# A nanobody interface on a Tomitella cupin

A loop glutamate, met by two arginines of the starting nanobody, stood out in the binding site on a cupin domain-containing protein from Tomitella. Structures and the direction of every binding change came from computation, and none was checked by experiment.

Target (possibly one domain of the protein): MTDTSPAPAAIPPIALDTVDWIIVGSGVYLAPLHEIEEGAGTAFLRFDEGAVSHQHTHPAGEEMYVISGKLKVGDVTISAGDYLRTPPGVVHEARALTDAVTLIIVPEPLEFL

Starting nanobody, numbered sequentially rather than by an antibody scheme: QVQLQESGGGLVQAGGSLRLSCVASGRTISRMLMVWFRQAPGKERKFVAAIENKSTDYAESVKGRFTISRDNAKNTVHLQMNSLKPEDTAVYYCHSQRIFSKDEYWGKGTQVTVSS

Modelled complex:
Amino acid sequence: MTDTSPAPAAIPPIALDTVDWIIVGSGVYLAPLHEIEEGAGTAFLRFDEGAVSHQHTHPAGEEMYVISGKLKVGDVTISAGDYLRTPPGVVHEARALTDAVTLIIVPEPLEFL
Amino acid sequence: QVQLQESGGGLVQAGGSLRLSCVASGRTISRMLMVWFRQAPGKERKFVAAIENKSTDYAESVKGRFTISRDNAKNTVHLQMNSLKPEDTAVYYCHSQRIFSKDEYWGKGTQVTVSS
Repeated sequence: MTDTSPAPAAIPPIALDTVDWIIVGSGVYLAPLHEIEEGAGTAFLRFDEGAVSHQHTHPAGEEMYVISGKLKVGDVTISAGDYLRTPPGVVHEARALTDAVTLIIVPEPLEFL
Repeated sequence: QVQLQESGGGLVQAGGSLRLSCVASGRTISRMLMVWFRQAPGKERKFVAAIENKSTDYAESVKGRFTISRDNAKNTVHLQMNSLKPEDTAVYYCHSQRIFSKDEYWGKGTQVTVSS
């Protein structure tokens, strides 16, 4: 082995307070972080209090980590520090009970209509 | 690259209806977030309505009057605007966003003018 094939460099970190927010709904904002493929990846979601974001059917489900605030996802209330995985085929809406910020991971593409 | 072209704007009397269309080319829109924004003269662009998969969302000021829909076969998004008011007067922009990508695309806009 020579030095001609170095290990890949780390991807620079993305700080939450540096992202540009894209309006994606009434009081719902998205900051894309990483795309695995079209329809799959990671992003921050930000909600104004009372905002609703509908979840889509996911073959592998969706993972959500609450960075700040509180949300109701289906019948479950989650708050800062909580992790929730929505199984494949389960459709839930997320309602912000306060201003809220989350990290979402969708490992496989969303269902097409 | 996605290219978006809006159509269907025009002059209409208050209480009337218009149907806007946004035809996308270069990529299918089936997995994209599609949004209508509007911008009145001298004002910032404001969110109007969005569609992602089967889910829709609306600004409070248009809820019950406007309906967003998508025709995947024609790669087109529509905004049905009913019960139009003079305050709906604006340039309406179609916007598309690939979920989980920084790529976003804007149309050139279509003028809607609602007279008293």

That glutamate, target E38, formed a salt bridge with binder R27 and lay against R31, both in CDR1. In CDR3, binder R98 paired with target E35, and F100 rested among target residues 39–43, I104 and V106. Binder L33, F37, F47 and Q97 covered the target's I22–V24 strand. Each candidate carried substitutions in the binder and was compared with the parent sequence, the best design up to that point.

## The CDR2 edge and the central strand

S30->D/E52->L/N53->G/K54->I was predicted to improve binding and became the parent sequence. In CDR2, binder E52 had hydrogen-bonded to target H56, whereas L52 lay against target F112, a plausible nonpolar match. Binder position 54 lost its contact with target L113, G53 only grazed that residue, and D30 had no lasting partner. No single substitution could be credited.

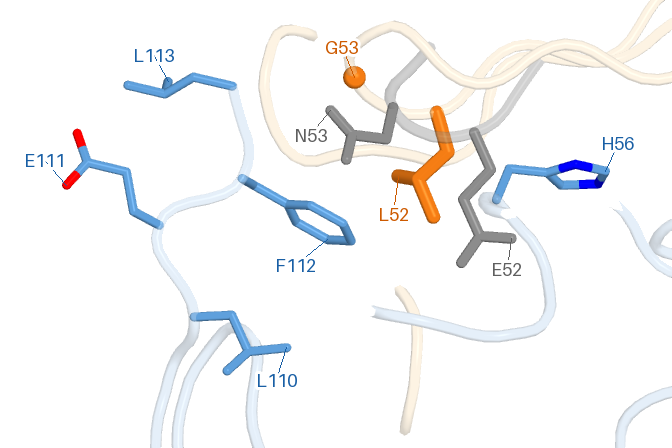
E52->L/N53->G near target H56, F112 and L113, with old side chains gray, new ones orange and target residues blue. Throughout, dashed lines are the polar contacts of just the one model drawn; some don't hold up in repeat predictions, and the text doesn't count them.

R31->H/L33->F/A50->Y/Y58->Q ranked worse. Binder H31 reached beyond target E38 to G39, L110 and F112, and hydrogen-bonded to the L110 backbone. The rings at binder 33 and 50 spread around target V24, while Q58 lost a faint contact with target S26. The added contacts did not explain the result; crowding or the loss of arginine's charge may have outweighed them.

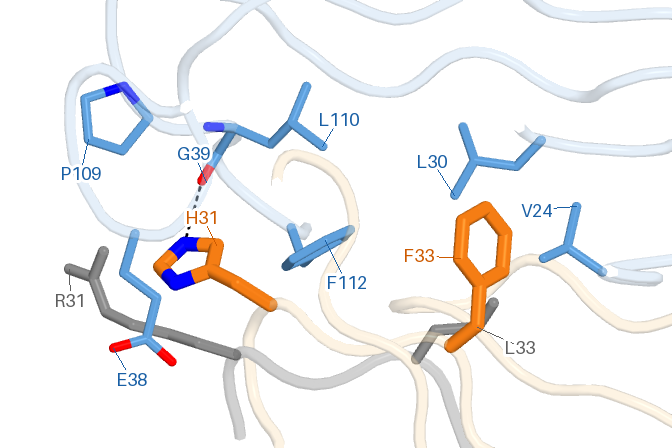
R31->H/L33->F with target V24, L30, E38 and L110.

## CDR3 and its hydrophobic pocket

With T56->S/Y58->F/F100->G, the modelled interaction got weaker. The two CDR2 positions remained marginal. Binder G100 formed backbone hydrogen bonds with target H34 and E35 but vacated the pocket around A43 and V106, suggesting that these bonds could not replace a buried ring.

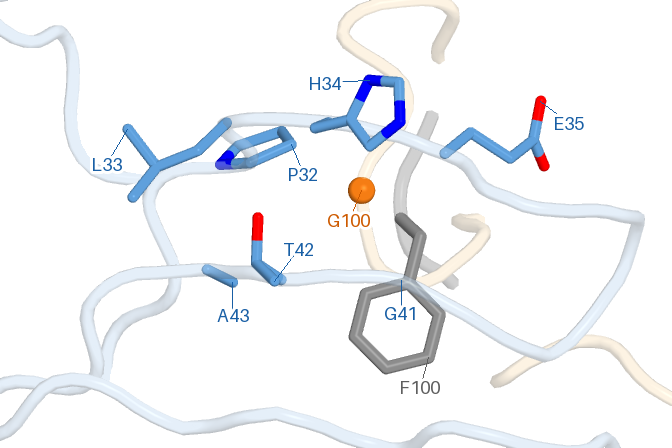
F100->G with target H34, E35 and G41–A43.

R31->K/F100->W/S101->A was expected to reduce affinity sharply. Binder W100 touched the same residues as phenylalanine, and A101 stayed peripheral. K31 left target E38 for F112. That loss, or a tight fit for the larger indole, could have contributed, but the contacts hardly accounted for so large a drop.

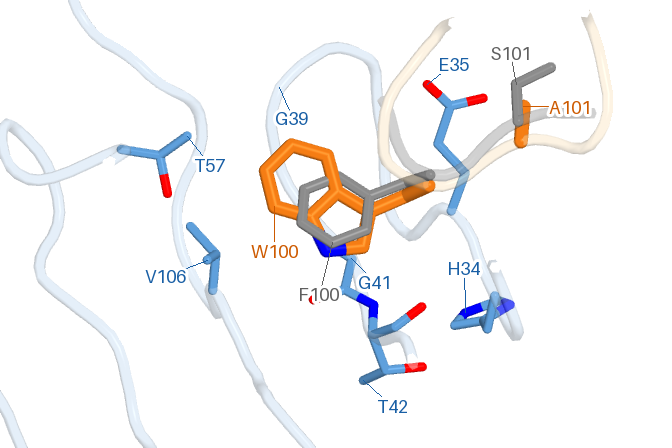
F100->W/S101->A with target E35, G39, T42 and V106.

I99->L/E104->Q was expected to enhance affinity, and both substitutions were carried forward. Binder I99 had brushed only target L30, while leucine also came close to E35, G39 and L110. Binder Q104 settled against target I22, where glutamate had made no stable contact; a neutral amide probably suited that nonpolar neighbour better. Binder R31 also gained target F112, and R98 gained E38.

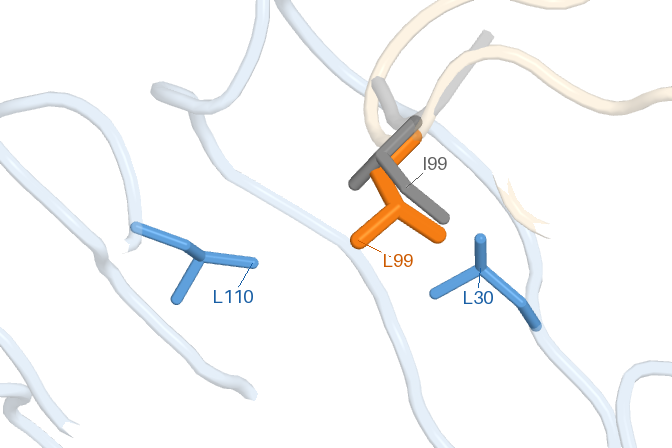
I99->L between target L30 and L110.

R31->F/D57->P/F100->L ranked far worse. No reliable binding pose emerged, so only what was removed could be described: binder R31 on target E38 and F112, the hydrogen bond from binder D57 to the target S26 backbone, and the aromatic ring in the pocket.

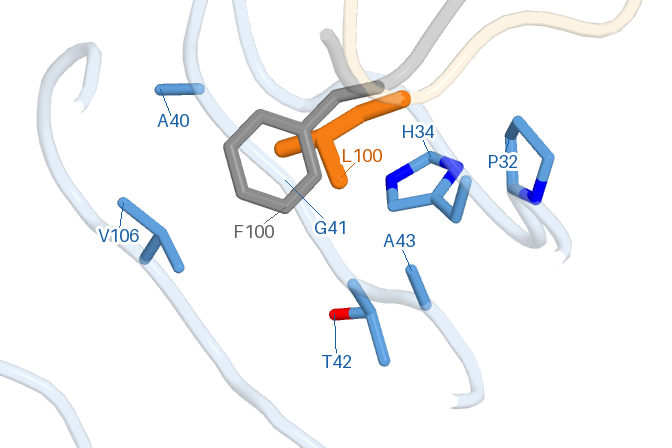
F100->L with target A40–A43 and V106.

## The polar rim and neighbouring loops

R27->K/S55->G/Y58->S/L99->K was predicted to impair binding severely. Binder K27 did not keep the salt bridge to target E38, although R98 picked one up. G55 gave up serine's hydrogen bonds to target H54 and the Q55 backbone, and S58 stayed marginal. Binder K99 lay against target L30, a hydrophobic setting probably ill suited to a charge.

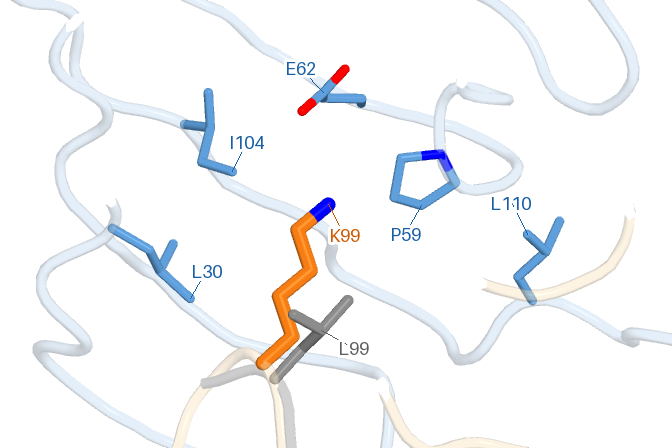
L99->K with target L30, I104 and L110.

The modelled interaction also became much weaker with D30->G/L33->P/S55->Y/K102->I. Binder P33 no longer reached target V24, and proline may have disturbed the local backbone. Y55 leaned on target H54 and H56 without serine's hydrogen bonds. Binder positions 30 and 102 remained peripheral, making the other two the likelier causes.

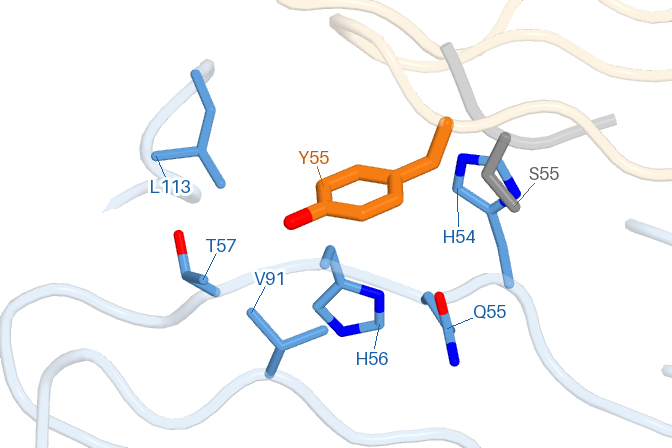
S55->Y beside target H54, Q55 and H56.

S55->R/D57->S/F100->N/S101->Y was expected to hurt greatly. The complex could not be modelled with confidence. Two hydrogen-bonding CDR2 residues had been replaced together, and the pocket's ring had become a small polar amide, so the damage could not be apportioned.

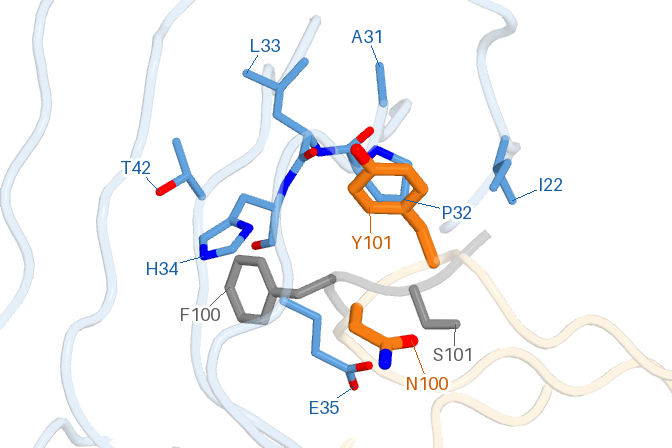
F100->N/S101->Y laid onto the parent's pose, near target P32, H34 and E35.

L52->M/I54->M ranked about the same, and the parent sequence was kept. Binder position 52 moved from target F112 to H56, and position 54 lost the contact with target L113 seen in the current parent. This edge appeared tolerant of flexible nonpolar side chains.

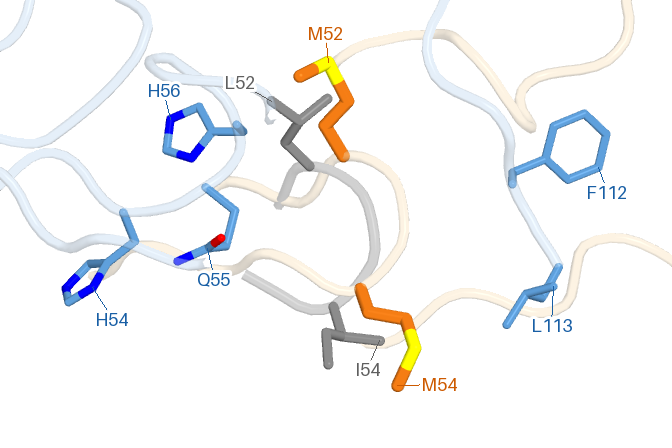
L52->M/I54->M with target H56, F112 and L113.

T56->V/L99->H/S101->G was predicted to impair binding substantially. Binder V56 and G101 kept their predecessors' faint contacts, while H99 brushed target L30 and P32 and no longer approached E35, G39 or L110. These small shifts explained little, though a polar ring beside leucine or a looser CDR3 backbone might have been costly.

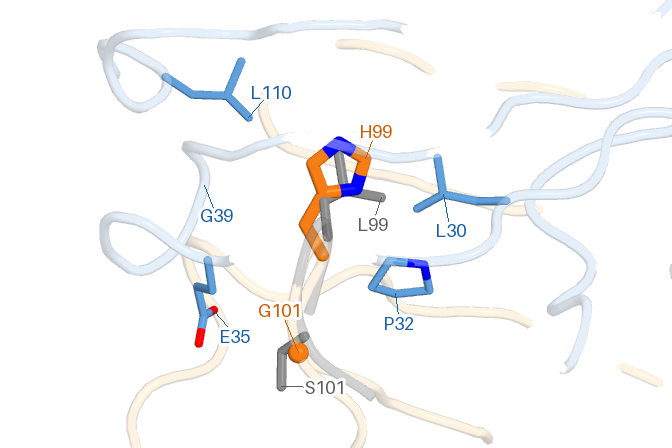
L99->H/S101->G with target L30, P32 and E35.

## Around the target's glutamates

For L33->I/G53->R/S55->P/R98->Y, the modelled interaction got weaker. Binder I33 still met target V24, and R53 gained a firmer contact with target F112. However, P55 lost serine's hydrogen bonds, Y98 kept target E38 without the E35 salt bridge, and binder Q104 left target I22. Any of these losses could have mattered.

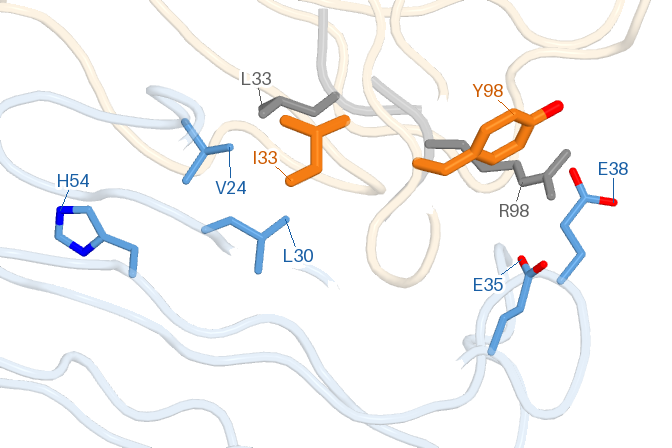
R98->Y/L33->I with target V24, E35 and E38.

L99->F/S101->D was expected to reduce affinity. Binder F99 lay more firmly on target L30 than leucine had, but D101 brought a negative charge close to target E35. Repulsion was the simplest reading, although the ring was not tested alone.

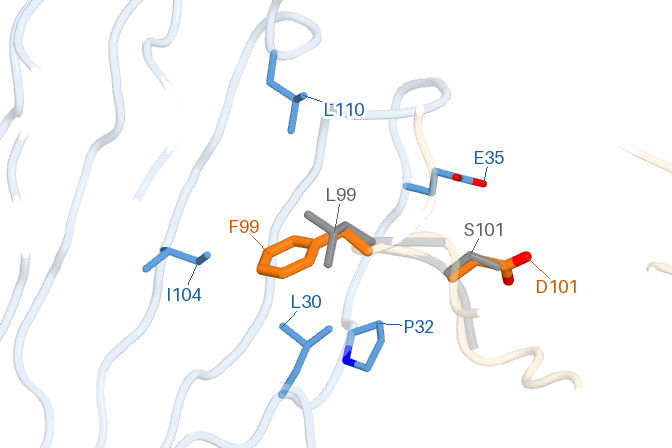
L99->F/S101->D with target L30 and E35.

R31->K/S55->V/R98->P ranked worse. Binder K31 kept target F112 but again missed E38, suggesting that charge alone did not replace arginine's reach. V55 touched target H54 and H56 but had no hydroxyl to offer, and P98 lost both target glutamates.

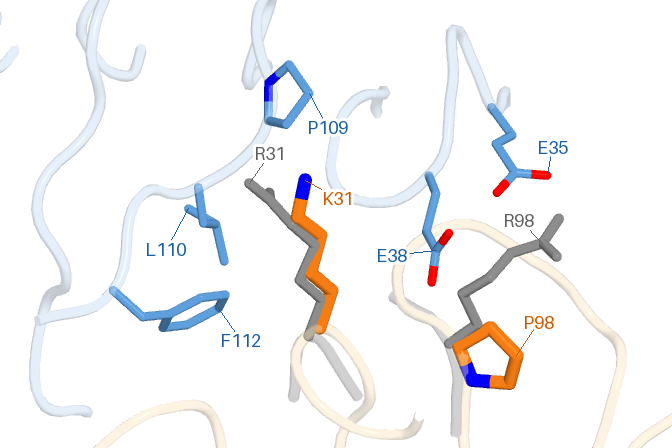
R31->K/R98->P with target E35, E38 and F112.

S55->H/R98->H/F100->T was expected to reduce affinity greatly. No dependable pose was found. The CDR2 serine, the arginine paired with target E35 and the pocket's ring had all been removed, leaving their separate effects unresolved.

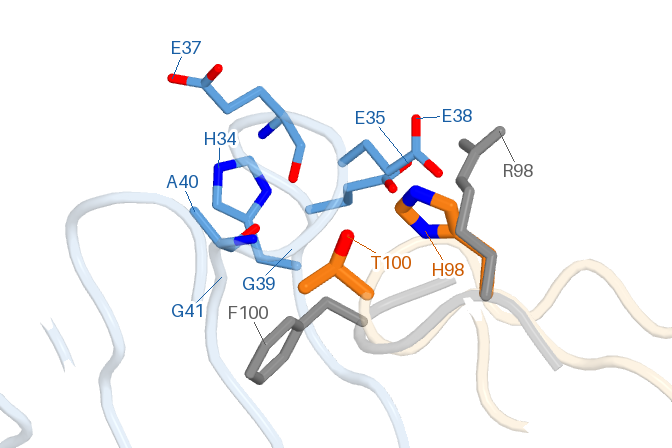
F100->T/R98->H laid onto the parent's pose, near target E35, E38 and G39–G41.

## The strand face and the pocket

With A50->R/L52->Y/G53->S/K102->G, the modelled interaction became far weaker. Binder R50 pressed on target I23 and V24, which alanine had scarcely approached. Y52 moved from target F112 to L110, S53 hydrogen-bonded to target H56, and G102 stayed peripheral. The pose shifted, and framework F37 and F47 both lost target I23, suggesting that added bulk had displaced the nanobody.

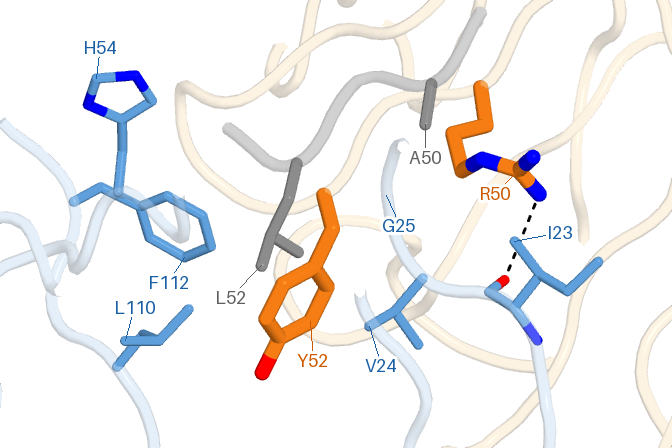
A50->R/L52->Y with target I23, V24, L110 and F112.

Q97->M/R98->V/F100->Y was predicted to improve binding and became the parent sequence. Binder M97 offered target I22 a more hydrophobic partner than glutamine. Y100 retained target G39, A40, G41, A43, I104 and V106, releasing E35 and T42. V98 lay against target E38 and gave up the E35 salt bridge, while binder R31 now formed one with E38. The E35 pairing was therefore dispensable in this combination, though the gain could not be assigned to one substitution.

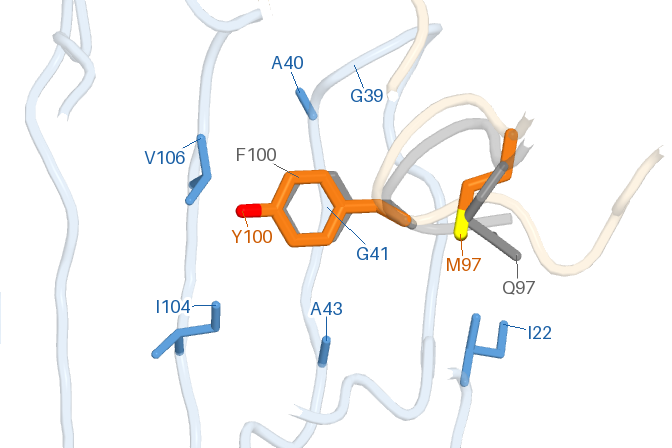
F100->Y/Q97->M with target I22, A43, I104 and V106.

R31->W/A50->L/I54->L/S55->H was expected to hurt considerably. Binder W31 kept target F112 but lost the salt bridge and backbone hydrogen bond to E38. H55 exchanged a hydrogen bond to the target Q55 backbone for contact with H54, and L54 stayed on target L113. Binder L50 spread over target I23–G25, while framework F37 lost I23 and F47 lost G25 and S26, again suggesting crowding.

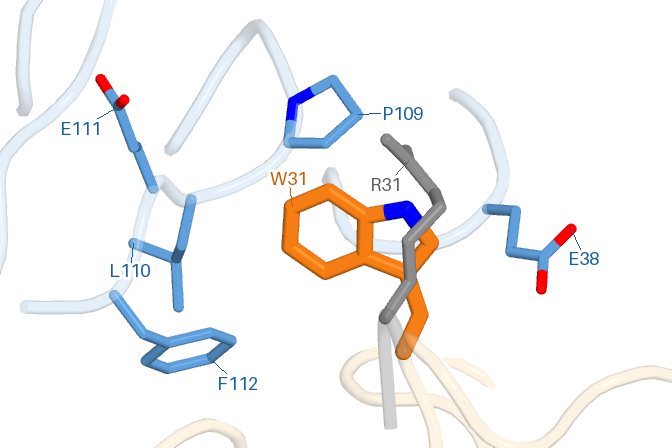
R31->W with target E38, L110 and F112.

## What the target favoured

The best design combined S30->D/E52->L/N53->G/K54->I, I99->L/E104->Q and Q97->M/R98->V/F100->Y. It ranked far better than the start, with a confidently predicted interface.

Final nanobody: QVQLQESGGGLVQAGGSLRLSCVASGRTIDRMLMVWFRQAPGKERKFVAAILGISTDYAESVKGRFTISRDNAKNTVHLQMNSLKPEDTAVYYCHSMVLYSKDQYWGKGTQVTVSS

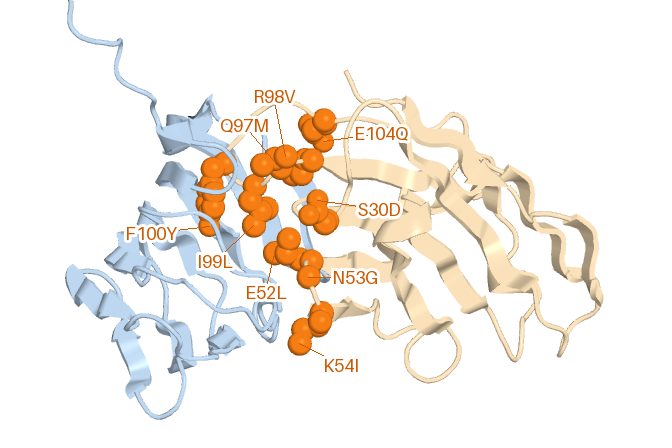
The final complex, with the target pale blue, the binder pale orange and side chains that differ from the start as orange spheres.

The predictions favoured phenylalanine or tyrosine at binder 100, filling the pocket formed by target G39–A43, I104 and V106. They also favoured arginines at binder 27 and 31 for target E38, and a small hydroxyl residue, serine, at binder 55 beside target H54 and Q55. Binder D57 held the target S26 backbone. Along the target's I22–V24 strand, the preferred surface was largely nonpolar, made of binder L33, F37, F47 and M97 with a neutral Q104. Aliphatic side chains suited binder 52, 54, 98 and 99.

Because substitutions came in groups, the cautions were inferences too. The predictions disfavoured smaller residues or tryptophan at binder 100, replacement of R31 or S55, bulk at 50, polar or charged side chains at 99, and an acid at 101 near target E35. Extra contacts were not favoured when they came at the cost of the framework's seat on the strand.